# Substitutions in a minibinder against an Oceanospirillaceae bS18 acetyltransferase

Target, [ribosomal protein bS18]-alanine N-acetyltransferase: MADTFADVELRRLQPEHLAEWLLIEKATFPDPWSEPQLAGFLEKTRYQCFGLFQLNRLLAFCVFTTVLDEAELLQIAVTPAEQGRRLANQLFLLAAEKLEAENIHRILLEVRVSNTPAVQLYKRLGFSEDGVRKGYYPTTAGREDALLMSFSF

Starting 68-residue minibinder: MTRFKWDPNNADDGLYLVDRVLRVAKTAEQVEREVRKIKEELKDSPLFQKIMTEERIQELVKEWKESQ

A model of the two together, with the target as the first chain:
């Protein structure tokens, strides 16, 4: 399995990155976070916001929230033009290394059971299925289950 | 990837964080300290402040101790 990008760099997101971050957010999610919400994540130490950069361009980002020695992955996304190049894999592994250095021993997430691409990504990253929360997510037709997954260092 | 809507200033997400503290904490001191951090982080959420009073924090600590 080959890395299709050389010389990418993990950085913590800063206020000067908000415009690029918002563009990826809007391009990736049907109900995107707003710029004030992104700024809110940067203002609070509870949130760890990482970006994967190449030639000073933001290609991908992820956001975690932390409680004691556990983190929860809230979002991970790659700008559409760069998808399919395993950048989410690189981003997660580099971010996880930083979290482990800060005494995080487990990373949790919740994902719609129907979101097969995300579930497959998380399995490839080493997440295990922990359980299901019945009817957690609203849908147009009713409710959908959440798959609970965790990654242990 | 479809996400659940997280908002760092939303009271419901603040209550979710409190619930996580109660599940992850190993000591009563951790419970009180972490809930107070969440309360300070959400100081601009009137709904959260109305729910998470000093009295409520003490109740959560007591309930946590009794459940151990």
């Amino acid at each position: 399995m080959a890395d299709t990008f050389a010389d990418v760099e993990l950085r913590r997101l800063q206020p000067e990155h908000l415009a690029e971050w918002l563009l990826i957010e809007k391009a990736t999610f049907p109900d995107p976070w707003s710029e004030p919400q992104l700024a809110g994540f940067l203002e609070k130490t509870r949130y760890q916001c990482f970006g994967l950069f190449q030639l000073n361009r933001l290609l991908a980002f992820c956001v975690f929230t932390t409680v004691l020695d556990e983190a929860e992955l809230l979002q991970i996304a790659v700008t559409p033009a760069e998808q399919g190049r395993r950048l989410a894999n690189q981003l997660f592994l580099l971010a996880a290394e930083k979290l482990e250095a800060e005494n995080i021993h487990r990373i949790l997430l919740e994902v719609r059971v129907s979101n097969t691409p995300a579930v497959q990504l998380y399995k490839r990253l080493g997440f295990s299925e922990d359980g299901v929360r019945k009817g957690y997510y609203p849908t147009t037709a009713g409710r959908e289950d959440a798959l609970l997954m965790s990654f242990s260092f | 990837m479809t996400r659940f809507k997280w908002d760092p200033n939303n009271a419901d997400d603040g209550l979710y964080l409190v619930d996580r503290v109660l599940r992850v904490a190993k000591t009563a001191e951790q419970v009180e300290r972490e809930v107070r951090k969440i309360k300070e982080e959400l100081k601009d959420s009137p709904l959260f402040q109305k729910i998470m009073t000093e009295e409520r924090i003490q109740e959560l600590v007591k309930e946590w101790k009794e459940s151990q």

The binder's N-terminal loop set W6 and P8 against a largely nonpolar patch around target F41 and Y47. Helix 1 lay along target V67, L68, E70 and E72, while helix 2 reached target L68, K44 and R46. Below, target residues are labelled as such, and all others belong to the binder.

All structures and effects on binding were computed predictions, not laboratory measurements. The starting design served as the first running best.

## Variant 1: K37R, E41Y

In helix 2, K37 grazed target R46, while E41 formed a salt bridge with it and a backbone hydrogen bond to target K44. With both substitutions swapped in, the design ended up a far weaker predicted binder.

It could not be placed reliably on the target. Losing an acid beside target R46 was a plausible cause, though K37R may have contributed.

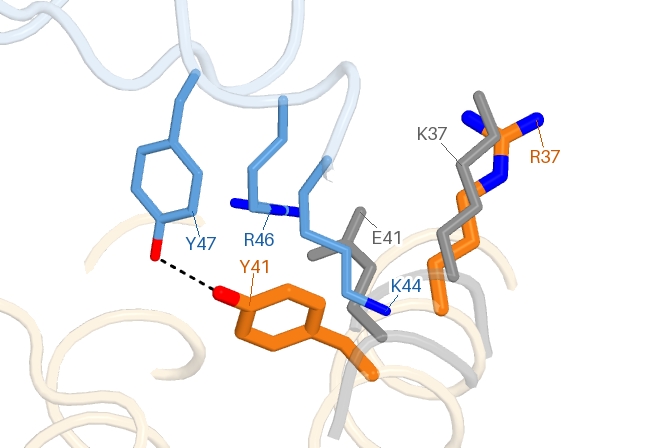
E41Y and K37R near target K44, R46 and Y47, with old side chains gray, new ones orange and target residues blue. The close-ups each come from a single predicted structure, whose polar contacts are dashed; the discussion ignores those that don't recur across predictions.

## Variant 2: M1P, R3K, R33Q, E41S

M1 rested on target Q75, R3 had no lasting partner, R33 brushed target L68, and E41 paired with target R46. As a consequence of these substitutions, modelled binding worsened sharply.

P1 now met target F29 and K3 met target L74, while Q33 lay free. S41 kept the backbone hydrogen bond but lost the salt bridge, which the new loop contacts perhaps could not offset.

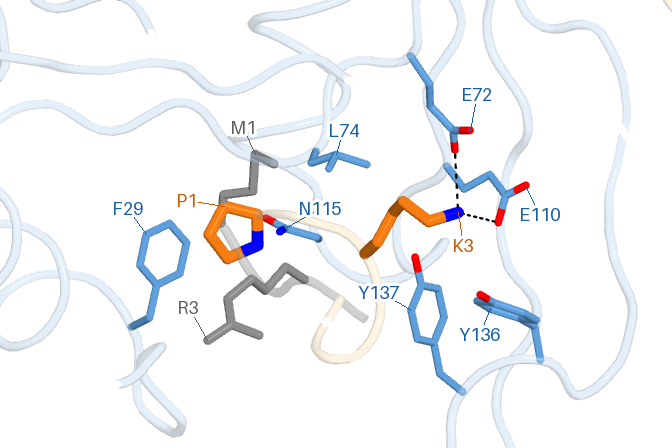
M1P and R3K with target F29, L74, E110 and Y136.

## Variant 3: F4W, R20A, E34Q, I38G

F4 lay against target Y136, Y137 and P138, and R20 in helix 1 bridged to target E72. In helix 2, E34 touched target L68 and I38 skimmed target R46. When these substitutions were applied, binding was expected to weaken greatly.

No dependable complex emerged. Alanine could not sustain the salt bridge, and glycine may have loosened helix 2, but no cause was isolated.

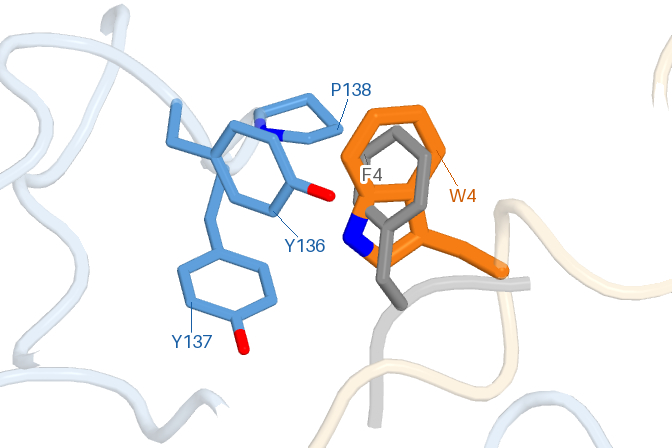
F4W beside target Y136, Y137 and P138.

## Variant 4: F4V, E41D

F4 covered target Y136 through P138, and E41 engaged target K44 and R46. Relative to the running best, this pair was predicted to be detrimental to binding.

V4 reached only target Y137. D41 kept the salt bridge, but both it and P8 lost their backbone hydrogen bonds to target K44. The shorter side chains may have fitted less snugly.

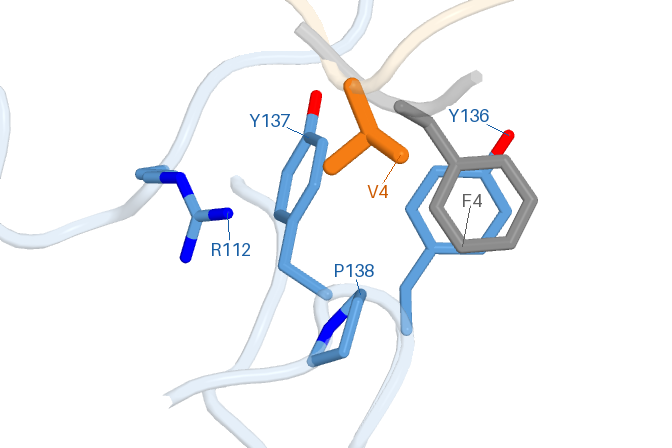
F4V with target R112, Y136, Y137 and P138.

## Variant 5: R20E, V21F

R20 and V21 both leaned on target V67, with R20 also pairing with target E72. Taken together, the substitutions appeared to disfavor modelled binding strongly.

The binder's position became uncertain. E20 would probably repel the nearby target acids, and F21 may have been too bulky.

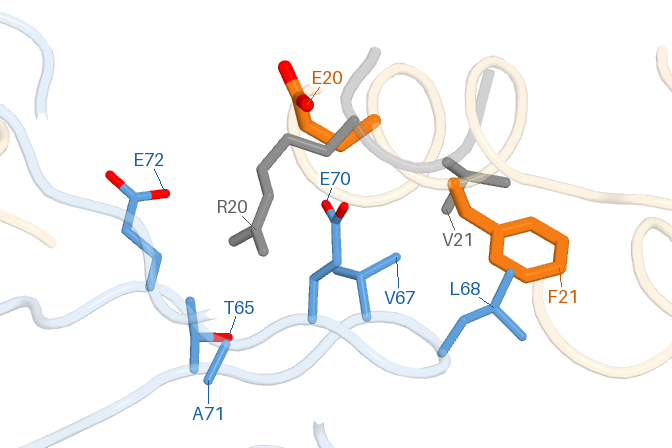
R20E and V21F near target V67, L68, E70 and E72.

## Variant 6: R3P, S45N

Neither R3 nor S45, both in loops, had a stable target contact. Benchmarked against the running best, this variant ranked higher for predicted binding, and both substitutions were carried forward.

P3 settled on target Y136, and M1 gained a backbone hydrogen bond to target Y137, which F4 no longer touched. N45 stayed unengaged. Proline may have stiffened the loop in a useful shape, although its effect was not separated from that of S45N.

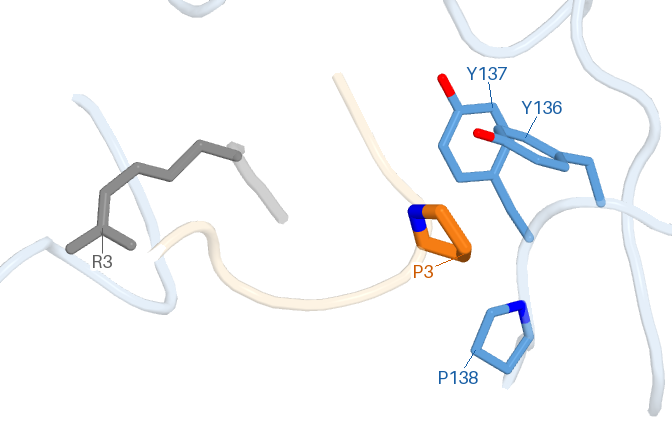
R3P near target Y136, Y137 and P138, with the old binder laid onto the new pose.

## Variant 7: E34K, L42K

In helix 2, E34 lay on target L68 and L42 lightly touched target K44. Swapping in the lysines left a far weaker binder in the prediction.

No trustworthy placement was found. Added positive charge near target K44 and R46 was a likely liability.

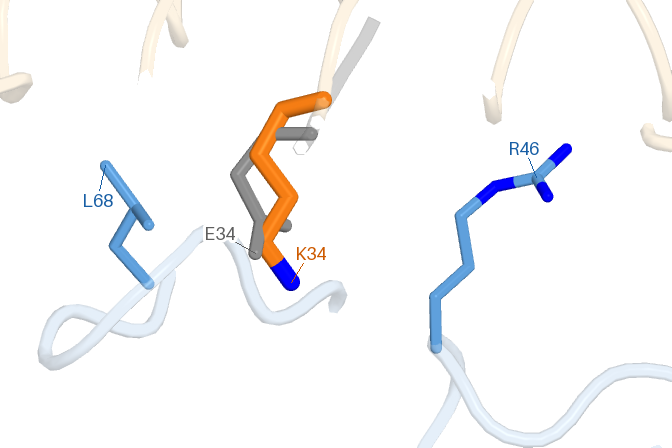
E34K beside target R46 and L68.

## Variant 8: W6F, V21T

W6 nestled among target W33, F41, Y47 and L74 and hydrogen-bonded to that tyrosine, while V21 touched target V67. The computed consequence was improved binding, and this variant became the running best.

F6 lost the bond to target Y47 but still lay against target F41, Y47 and L74 and kept a backbone hydrogen bond to target W33. The smaller ring apparently sufficed. T21 only grazed the target, M1 and P3 lost contacts, and E34 gained a salt bridge with target R46. That bridge may have helped, but neither substitution could be credited alone.

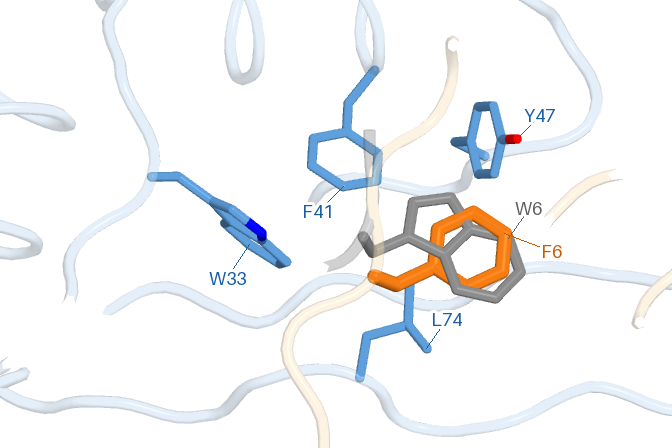
W6F among target W33, F41, Y47 and L74.

## Variant 9: K5N, Y16H, E34K, E41I

K5 paired with target D31, Y16 in helix 1 hydrogen-bonded to target E72, and E34 and E41 both bridged to target R46. With these substitutions applied, the hold on the target was predicted to weaken severely.

The complex was too uncertain to interpret, plausibly because complementary charges had been removed from both the loop and helix 2.

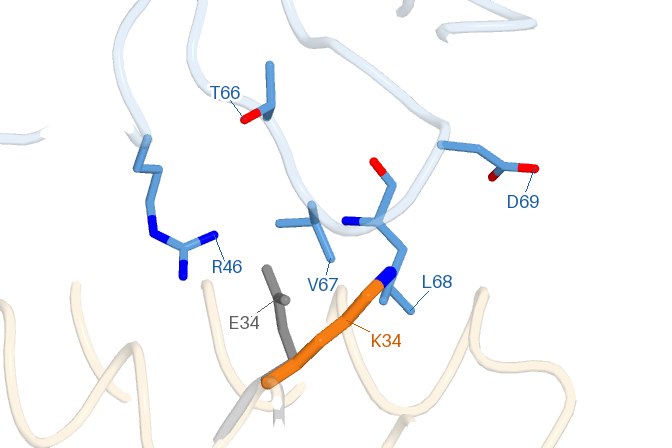
E34K near target R46, V67 and L68, with the variant laid onto the earlier pose.

## Variant 10: M1E, R20M, Q30I, E41Y

M1 had no regular partner, R20 bridged to target E70 and E72, Q30 touched target L68, and E41 paired with target R46. Relative to the running best, the set was expected to be highly detrimental to binding.

No clear binding arrangement remained. Neutral residues at 20 and 41 could not form salt bridges, a likely part of the cost.

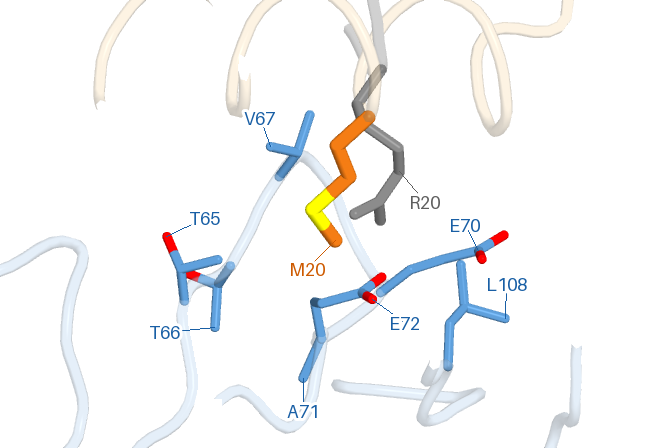
R20M near target V67, E70 and E72.

## Variant 11: T2P, K37A

T2 made no persistent contact, and K37 brushed target R46. As a pair, the substitutions appeared to disfavor computed binding.

P2 and A37 made only glancing contacts. M1 regained backbone hydrogen bonds and P3 returned to target Y136, but R20 lost its bridge to target E70 and E41 its packing against target K44. The helices' losses may have outweighed the loop's gains.

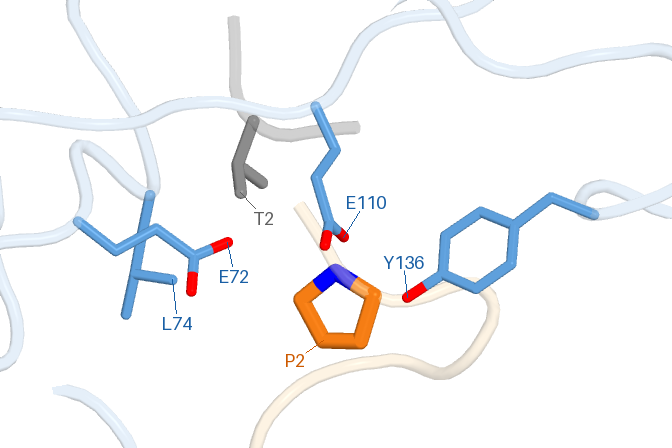
T2P near target E72, L74, E110 and Y136, with the old binder laid onto the new pose.

## Variant 12: M1Q, K37A

M1 was unengaged, and K37 sat at the fringe of target R46. Compared with the running best, this variant ranked far lower for predicted binding.

Q1 gained a backbone hydrogen bond to target Y137, and A37 still grazed target R46. The contacts did not explain the drop.

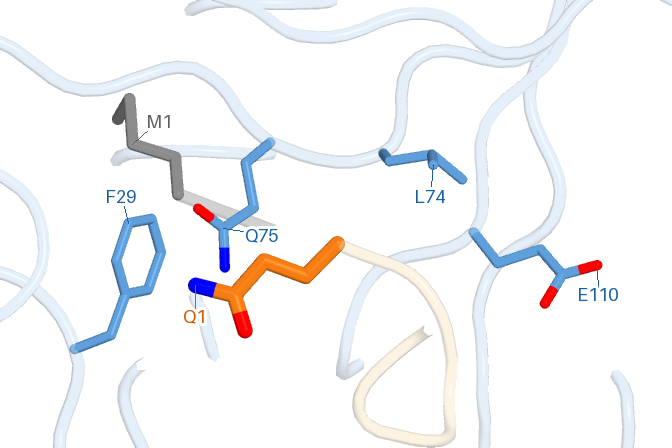
M1Q near target F29, L74, Q75 and E110, with the old binder laid onto the new pose.

## Variant 13: M1N, E34V

M1 lacked a fixed partner, while E34 bridged to target R46 and touched target L68. With these swapped in, the modelled binder ended up much weaker.

N1 skimmed target L74 and E110. V34 stayed on target L68 without the salt bridge, and P8 and E41 lost their backbone hydrogen bonds to target K44. These polar losses probably exceeded the gains elsewhere, such as a hydrogen bond from K37 to target T45.

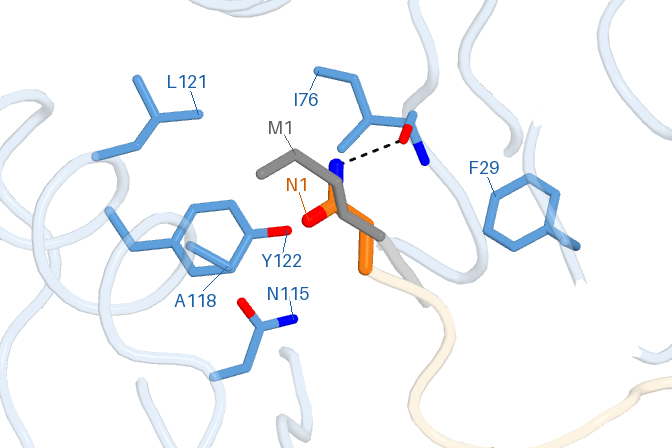
M1N with target F29, I76, N115 and Y122.

## Variant 14: M1Q, T2P

Neither M1 nor T2 held the target consistently. The predicted consequence of replacing both was worse binding.

Q1 hydrogen-bonded with target L74, E110 and Y137, while P2 made only faint contact. As in variant 11, which shared T2P, R20 lost its bridge to target E70 and E41 its packing against target K44. This suggested that proline here shifted the helices' fit.

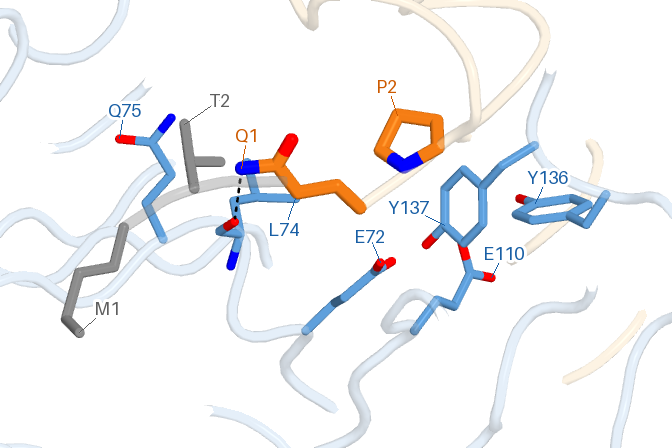
M1Q and T2P near target L74, E110 and Y137, with the old binder laid onto the new pose.

## Variant 15: T2R, R23K, K26R, Q30E

Loop residues T2 and K26 had no lasting contacts, R23 in helix 1 sat near the like-charged target R133, and Q30 in helix 2 touched target L68. When these substitutions were applied, binding was predicted to strengthen, and the variant became the running best.

R2 made a backbone hydrogen bond to target Y136, R26 bridged to target D69, K23 had no regular contact, and E30 stayed on target L68. K5 also picked up target E25 and Q75. Better charge matching was a plausible reason, though no single substitution was isolated.

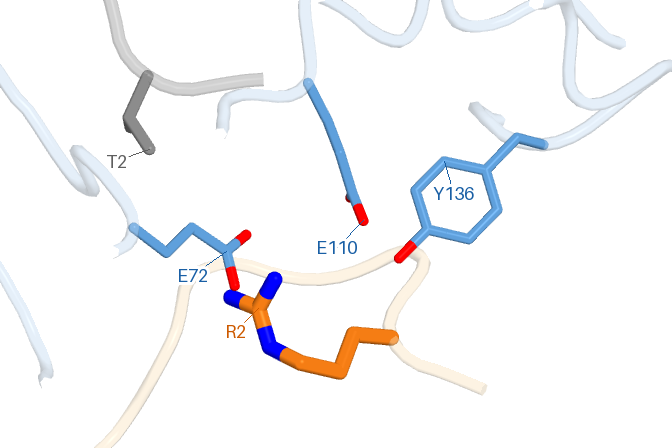
T2R near target E72, E110 and Y136, with the old binder laid onto the new pose.

## Variant 16: V24A, A25V, R26D, E34M

V24 rested on target L68 and E70, and A25 brushed target L68. R26 paired with target D69, and E34 with target R46. Relative to the running best, the set was modelled as very detrimental to binding.

The binder found no convincing position. D26 probably repelled target D69, while M34 could not form a salt bridge and A24 offered less nonpolar surface.

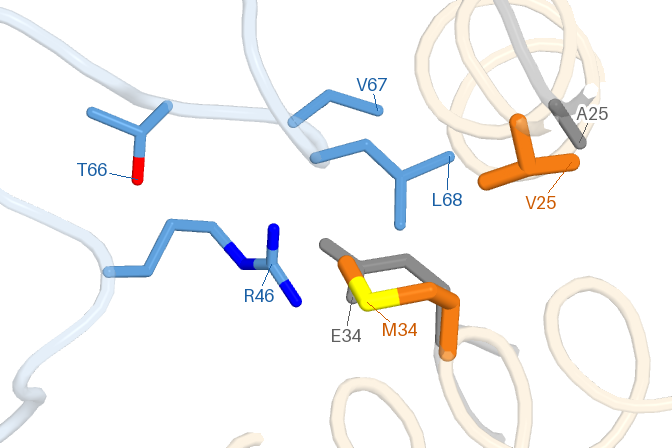
E34M and A25V near target R46, V67 and L68, with the variant laid onto the earlier pose.

## The final design

Variant 15 was the overall best, with far better predicted binding than the start. It carried T2R, R3P, W6F, V21T, R23K, K26R, Q30E and S45N.

Final sequence: MRPFKFDPNNADDGLYLVDRTLKVARTAEEVEREVRKIKEELKDNPLFQKIMTEERIQELVKEWKESQ

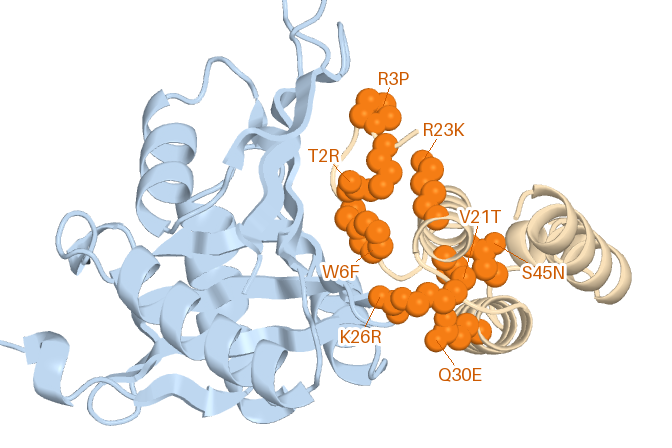
The final complex, with the target pale blue, the binder pale orange and side chains that differ from the start as orange spheres.

## What this target wants from a binder

The predictions favored a nonpolar anchor supported by matched charges. In the loop, an aromatic ring at 6 and proline at 8 covered target F41 and Y47. K5 paired with target E25 and D31, and polar D7 and N9 hydrogen-bonded to target Q37 and K44.

Along the target's acidic stretch, the favored design placed arginine at 20 and 26 and a hydrogen-bonding tyrosine at 16, with nonpolar V24 on target L68. Facing target R46, the predictions favored glutamate at 34 and 41.

Every variant that replaced R20, E34 or E41 ranked lower, though always with other substitutions present. The predictions therefore argued against neutralizing or reversing those charges, and against pursuing extra N-terminal hydrogen bonds at the expense of the helices' contacts.